Researcher: The target is the bacterial large ribosomal subunit protein uL16: MLQPSRTKYRKQFRGRMRGKSRGSQVSFGDYGLKAMECGWVTANQIESARRAITHHTKRNGRVWIRIFPDKPFTEKGAGAPLGAGKGDVKGYVSVVRPGRVMYEVAGVSEVDAHRALQLASAKLPMKTKVVKRK

The starting antibody Fv, numbered sequentially along each chain, is: VH: EVQLVQSGAEVKKPGASVKVSCKASGYTFTNDIIHWVRQAPGQGLEWIGGIYRPTGFAYYRRKFQGRVTMTADTSTSTVYMELSSLRSEDTAVYYCARITLYKSYDITPALYWGQGTLVTVSS VL: DVQVTQSPSSLSASVGDRVTITCRSSQSNDSEEFVSSFSWYLHKPGKAPQLLIYDHDVRASGVPDRFSGSGSGTDFTLTISSLQPEDFATYYCLQQNLLRLTFGQGTKVEIK

Here is the predicted structure of the unmutated complex.
């Protein structure tokens, strides 16, 4: 079912945010940032978190972004009224479920990777965990 | 190496449609966006829209909304851009381009460009 | 839609000249509502565009030291400290976020 509470200045569209995420393993880098709860991650949040990583590592190493904001949202919510057309798109989000690895890093020390991913976590709307490959 | 290979030049009459293809190869991280950009004679680069290849999610510049459709065929690693209701102002070289920043193995942003497809609209 | 206004549209210069090209965006690149990056490209006819500067001030690998980028917010500048014969080309700024690309109109740098 549908229902989120409205919070702050952004609409939180209710969808079925449950179940385990695909892509739950660190697959490309040495360390990853895993979502520990459901949430919508906006395009701005995704880019802000990426910038936090690259700023900390001084653009050394490599980063992978494992999520993409391919869900539009509108003032009328995720579902458009039947026969009325859709409202204007206000933005885009990635629907993230617990266990989803959202970012990965490689080519930096463990200390730098952990700190970079913690800084990225501060830009994201849910609890996260830094995980190691394997 | 990354390669984007586009379909050949096209000549169309006003009111017709054109469909340009872009085949991507040479890389393993395929969660990416293919953008379409055009350059009319004597003009600068103009972004048309993008398509997220894994899901086929497409989004367009408002100027082109309603006239452009982008699709992806994952089995052939090819994306398509179709532009309908052509006018003489649509005469341009059309490029597909891949951005590495958001789906890259590298932190350095880069655009990888196809060779371009000339579309000429004349009566 | 975000607009990026690039100036000048063209300029004539001699080898050795200092050249400055500017871009102004209708949207700041570091607001909560618009997180974006800014880059500069060189484009010559018949060749792929070449990345010069990304993240507004970082030189891409292999780009000579004479190219530098600066700016923040809405205003960004590319500077060529001493123009060389191979630098006569058209230059574009690009503001991009995760989804969208917005090019400046371009600046054609011609030999005087």
């Amino acid at each position: 079912m549908l229902q989120p509470s409205r919070t702050k200045y952004r609409k939180q569209f209710r969808g079925r945010m449950r179940g385990k995420s695909r892509g739950s393993q660190v697959s490309f880098g040495d360390y990853g940032l895993k979502a520990m709860e459901c949430g919508w991650v906006t395009a701005n949040q995704i880019e802000s978190a990426r910038r936090a990583i690259t700023h900390h590592t001084k653009r050394n190493g490599r980063v992978w972004i494992r999520i993409f904001p391919d869900k539009p949202f509108t003032e009328k919510g995720a579902g458009a009224p039947l026969g009325a057309g859709k409202g204007d798109v206000k933005g885009y989000v990635s629907v993230v479920r617990p266990g989803r690895v959202m970012y990965e890093v490689a080519g930096v020390s463990e200390v730098d990777a952990h700190r970079a991913l913690q800084l990225a976590s501060a830009k994201l709307p849910m609890k996260t965990k830094v995980v190691k490959r394997k | 190496e990354v390669q984007l290979v586009q379909s050949g030049a096209e000549v169309k009459k006003p009111g017709a449609s054109v469909k340009v293809s872009c085949k991507a190869s040479g890389y393993t991280f395929t969660n990416d966006i293919i953008h379409w950009v055009r350059q009319a004679p004597g003009q600068g680069l103009e972004w048309i829209g993008g398509i997220y290849r894994p899901t086929g999610f497409a989004y367009y510049r408002r100027k082109f909304q309603g006239r452009v459709t982008m699709t992806a065929d994952t089995s052939t690693s090819t994306v398509y851009m179709e532009l309908s209701s052509l006018r003489s102002e649509d005469t341009a070289v059309y490029y597909c381009a891949r951005i590495t920043l958001y789906k890259s193995y590298d932190i350095t942003p880069a655009l990888y460009w196809g060779q371009g497809t000339l579309v000429t609209v004349s009566s | 839609d975000v607009q990026v206004t690039q100036s000048p549209s063209s300029l004539s210069a001699s080898v050795g000249d200092r050249v400055t090209i500017t871009c102004r965006s209708s949207q700041s690149n570091d607001s909560e509502e618009f997180v974006s990056s800014f880059s500069w490209y060189l484009h010559k006819p018949g060749k792929a565009p070449q990345l010069l500067i990304y993240d507004h001030d970082v030189r891409a690998s292999g780009v000579p030291d004479r190219f530098s980028g600066s700016g923040s917010g809405t205003d960004f500048t590319l500077t060529i400290s001493s123009l060389q014969p191979e630098d006569f080309a058209t230059y574009y700024c690009l503001q991009q976020n995760l989804l969208r690309l917005t090019f400046g109109q371009g600046t054609k740098v011609e030999i005087k």

Modeller: All structures and effects on binding here are a prediction model's plausible estimates, not measurements.

Researcher: The first step is light-chain S36T, where Ser36 makes a backbone hydrogen bond to target Arg51. I need a binder at least as good as the start. Does this clear that bar?

Modeller: No, it is predicted to fall short. No reliable pose emerges, so I can only suggest that threonine's branching disturbs the loop.

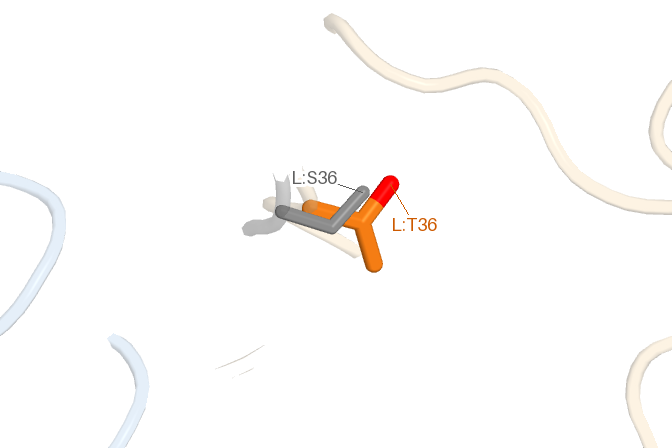
Light-chain S36T, with the old side chain gray and the new one orange; target residues, blue in close-ups, are too distant to appear here. Each close-up shows one of several predicted models, with close polar atoms joined by dashes; the text counts only contacts that most of the models share.

Researcher: Assume light-chain S36D replaces that same serine. Is binding predicted to drop?

Modeller: Yes, a steep drop is predicted. The pose is again uncertain. With both replacements losing, the position may need serine's small size.

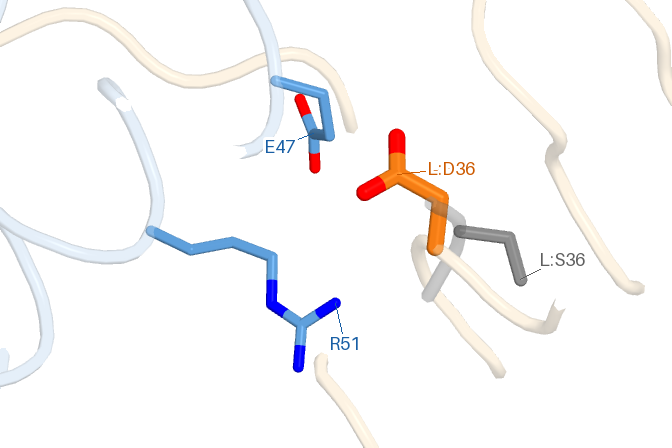
Light-chain S36D with target Glu47 and Arg51.

Researcher: Heavy-chain Pro109, in CDR-H3, has no consistent target contact. Does P109W improve or worsen binding?

Modeller: It improves predicted binding and becomes the current lead. Trp109 lies against the target's helical Glu47 and hydrogen-bonds to it. Heavy-chain Leu101, Tyr102 and Asp106 gain packing with target Ile65, Arg62 and Arg59, respectively. The indole probably supplies reach, while removing proline may let the loop settle.

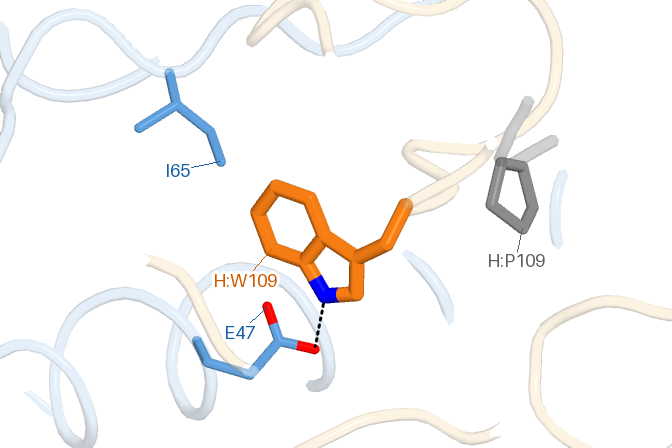
Heavy-chain P109W with target Glu47 and Ile65.

Researcher: Light-chain Phe34 only grazes target Asn44. Is F34W at least as good as the current lead?

Modeller: No, it ranks lower in the predictions. Trp34 still only grazes Asn44, and despite some new heavy-chain packing, light-chain Glu32 and Val35 lose their backbone hydrogen bonds to that residue. The larger ring may displace CDR-L1.

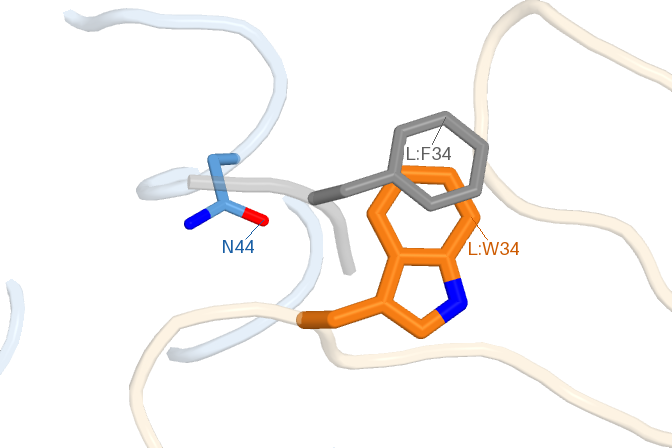
Light-chain F34W with target Asn44.

Researcher: Light-chain Leu99 rests against target Phe68, Pro69 and Tyr92. With L99Q, is binding expected to fall?

Modeller: Yes, it is expected to fall. Gln99 keeps those neighbours and adds a hydrogen bond to the Pro69 backbone, but that probably fails to repay burying a polar amide in a hydrophobic patch.

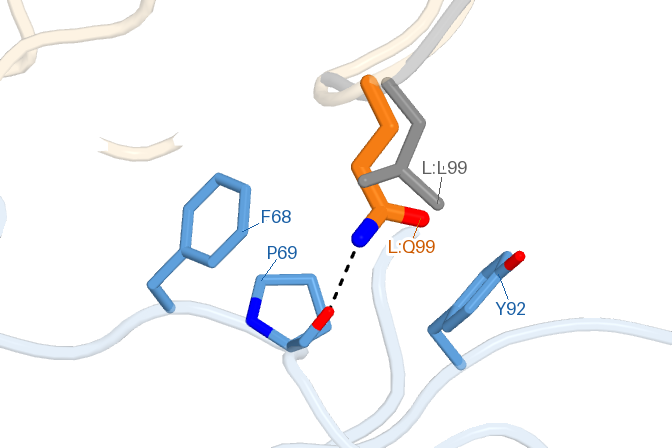
Light-chain L99Q with target Phe68, Pro69 and Tyr92.

Researcher: Heavy-chain Leu101 packs against target Ile65, and their backbones share a hydrogen bond. Does L101K help or hurt?

Modeller: It hurts predicted binding. Lys101 gives up both interactions and merely brushes target Arg62, while heavy-chain Lys103 loses its backbone pairing with target Val63. Some contacts form elsewhere, but a charged side chain seems poorly suited to this nonpolar stretch of strand.

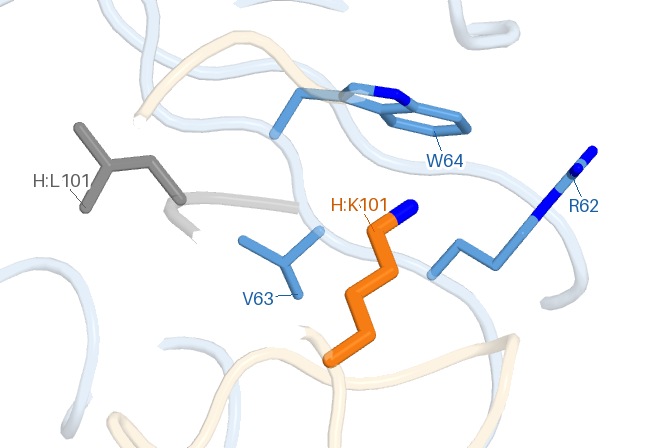
Heavy-chain L101K with target Arg62, Val63 and Trp64.

Researcher: Heavy-chain Ile99 makes no lasting contact with the target. Does I99Y at least match the current lead?

Modeller: Yes, it is predicted to surpass it by a wide margin, and it is carried forward with P109W. Tyr99 only skims target Glu47. Heavy-chain Thr55 gains a hydrogen bond to target Asp70, but other contacts disappear, including heavy-chain Trp109's bond to Glu47. These changes don't explain so large a gain; perhaps the ring supports CDR-H3's shape.

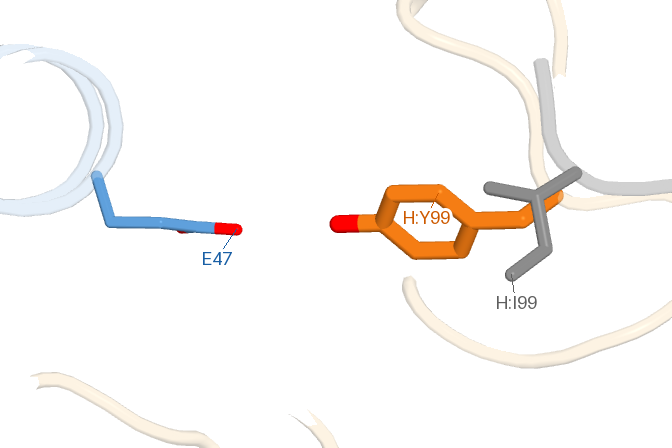
Heavy-chain I99Y with target Glu47.

Researcher: Suppose heavy-chain L101I replaces the leucine that packs and pairs with target Ile65. Does predicted binding drop?

Modeller: Yes, it is predicted to drop sharply. Ile101 still meets Ile65, but the backbone hydrogen bond is gone, as is heavy-chain Thr55's bond to target Asp70. Branching next to the backbone may spoil the pairing, so hydrophobicity alone seems insufficient.

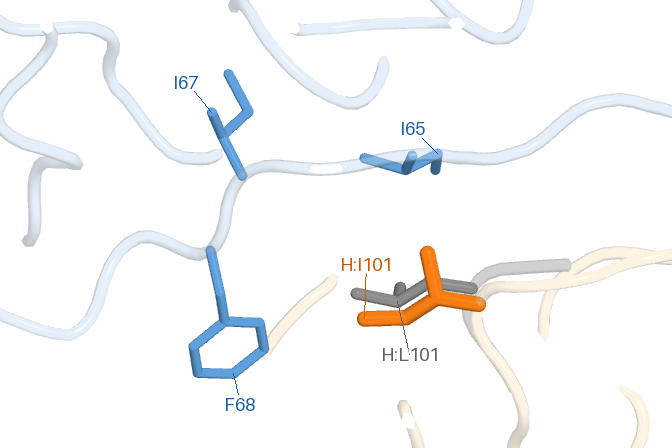
Heavy-chain L101I with target Ile65, Ile67 and Phe68.

Researcher: Heavy-chain Tyr102 lies against target Arg62 and Trp64. Can you tell me whether Y102D improves or worsens binding?

Modeller: It worsens it, as modelled. Asp102 keeps only Trp64, and the binder shifts, gaining some contacts while heavy-chain Phe29 leaves target Trp64 and light-chain Leu98 leaves target Phe68. A broad ring probably serves this surface better than a short carboxylate, even beside an arginine.

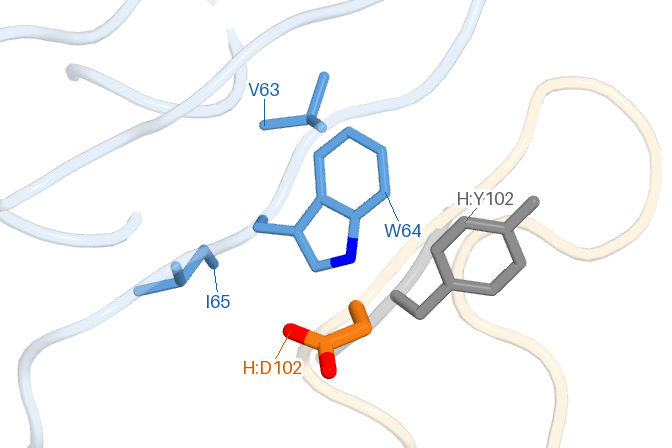
Heavy-chain Y102D with target Val63, Trp64 and Ile65.

Researcher: Now heavy-chain L101K again replaces target Ile65's partner, this time with heavy-chain Tyr99 present. Does it hold level with the current lead?

Modeller: No, it is predicted to fall far short. Lys101 finds no stable contact, the pose moves, and heavy-chain Phe29 loses target Phe28 and Trp64. This again suggests that leucine anchors the loop to the strand.

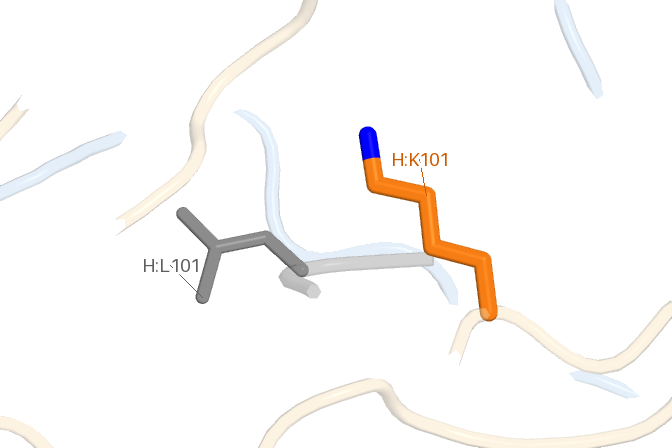
Heavy-chain L101K, with no target residue near enough to draw.

Researcher: Light-chain Ser37 lightly touches target Arg51. Would S37G be expected to weaken binding?

Modeller: Yes, predicted binding weakens. Gly37 has no persistent contact, and heavy-chain Thr55's bond to target Asp70 is lost. The contacts explain little, though glycine may make CDR-L1 too flexible.

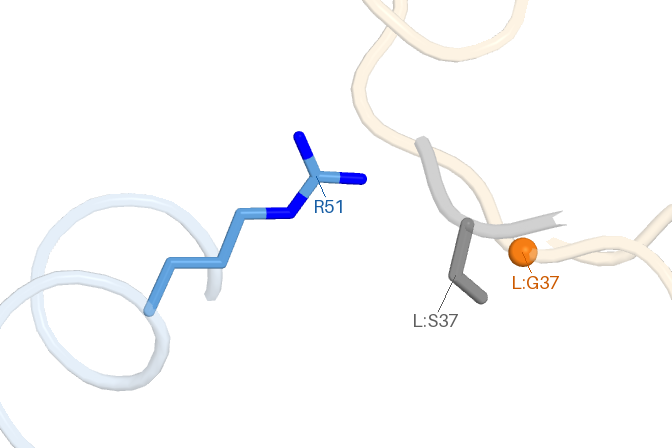
Light-chain S37G with target Arg51.

Researcher: In the current lead, heavy-chain Trp109 sits against target Arg50 and Thr54. Does W109L improve or worsen binding?

Modeller: Neither; it looks neutral in the predictions, so Trp109 stays. Leu109 makes no regular target contact, and the bond between heavy-chain Thr55 and target Asp70 goes, suggesting that neither that bond nor the indole is essential here. The earlier gain may owe more to removing proline.

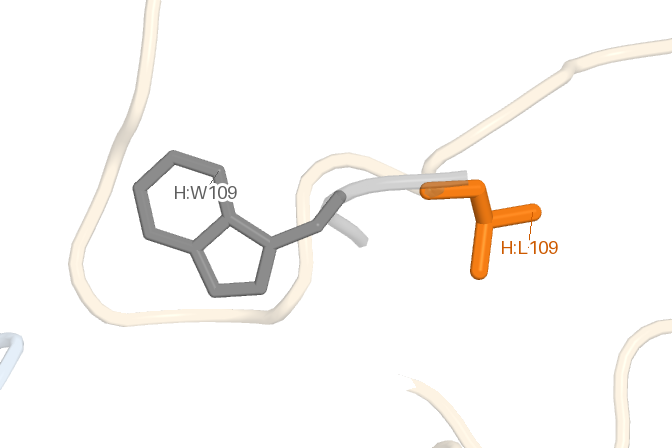
Heavy-chain W109L, with no target residue near enough to draw.

Researcher: Light-chain Val58, in CDR-L2, contacts target Arg59. Does V58W meet the bar set by the current lead?

Modeller: Yes, it is predicted to exceed it, and this becomes the current lead. Trp58 spans target Thr54, Lys58 and Arg59, and heavy-chain Lys103 gains a hydrogen bond to the backbone of target Asn60. Light-chain Asp55 loses its salt bridge to target Arg59 and approaches the target's like-charged Glu47. Broader packing along the lysine and arginine side chains plausibly outweighs those costs.

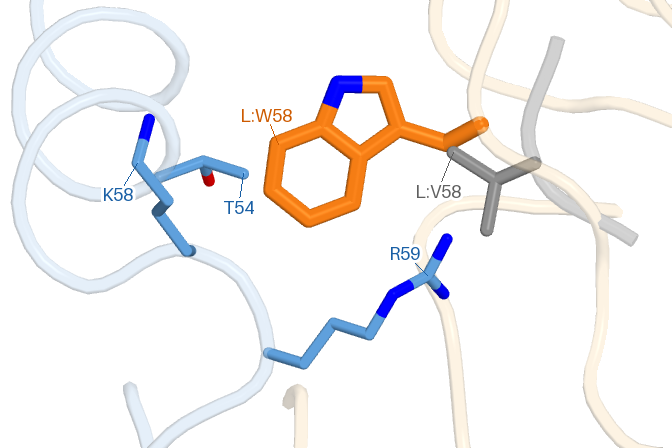
Light-chain V58W with target Thr54, Lys58 and Arg59.

Researcher: Heavy-chain Tyr52 leans on target Phe68. If Y52W is introduced, is binding predicted to drop?

Modeller: No, it is predicted to stay about level, and Tyr52 is retained. Trp52 keeps Phe68 and also reaches target Asp70, with small contact gains elsewhere. Either aromatic ring seems sufficient.

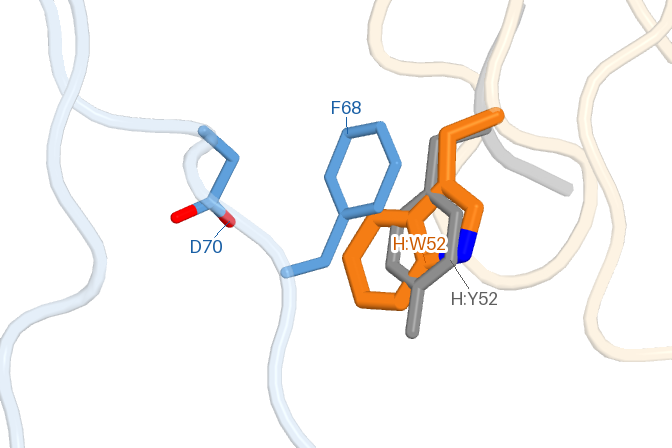
Heavy-chain Y52W with target Phe68 and Asp70.

Researcher: Which design ranks highest overall?

Modeller: The one with the heavy-chain substitutions I99Y and P109W and light-chain V58W, predicted to bind far better than the start: VH: EVQLVQSGAEVKKPGASVKVSCKASGYTFTNDIIHWVRQAPGQGLEWIGGIYRPTGFAYYRRKFQGRVTMTADTSTSTVYMELSSLRSEDTAVYYCARYTLYKSYDITWALYWGQGTLVTVSS VL: DVQVTQSPSSLSASVGDRVTITCRSSQSNDSEEFVSSFSWYLHKPGKAPQLLIYDHDWRASGVPDRFSGSGSGTDFTLTISSLQPEDFATYYCLQQNLLRLTFGQGTKVEIK

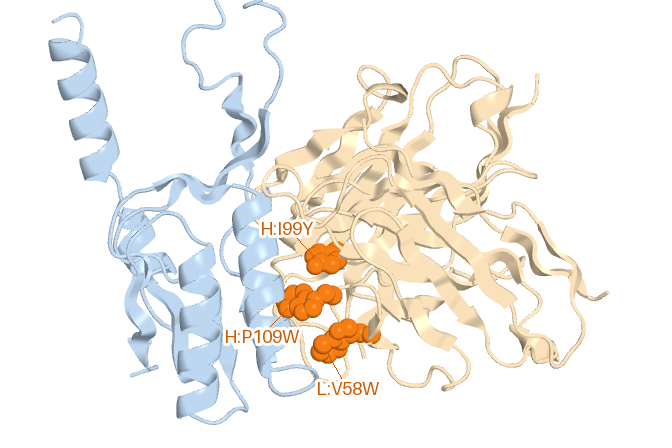
The final complex, with the target pale blue, the binder pale orange and side chains that differ from the start as orange spheres.

Researcher: What does this target want from a binder?

Modeller: The predictions favor CDR-H3 pairing with the target strand at Val63 and Ile65, through heavy-chain Lys103 and Leu101, with aromatic Tyr102 between them. They prefer tyrosine at heavy-chain 99, and at heavy-chain 109 they favor tryptophan over proline, with leucine doing about as well as tryptophan.

The target patch around Phe68, Pro69 and Tyr92 suits hydrophobic partners: light-chain Leu98 and Leu99, heavy-chain Ile33 and Phe57, and an aromatic at heavy-chain 52. Heavy-chain Phe29 covers target Phe28 and Trp64, and a large ring at light-chain 58 covers target Thr54, Lys58 and Arg59. CDR-L1 holds target Asn44 and Arg51 through its backbone, and fares best with light-chain Phe34, Ser36 and Ser37 unchanged.

The predictions argue against lysine or isoleucine at heavy-chain 101, aspartate at heavy-chain 102, and a polar amide at light-chain 99, even when it adds a hydrogen bond.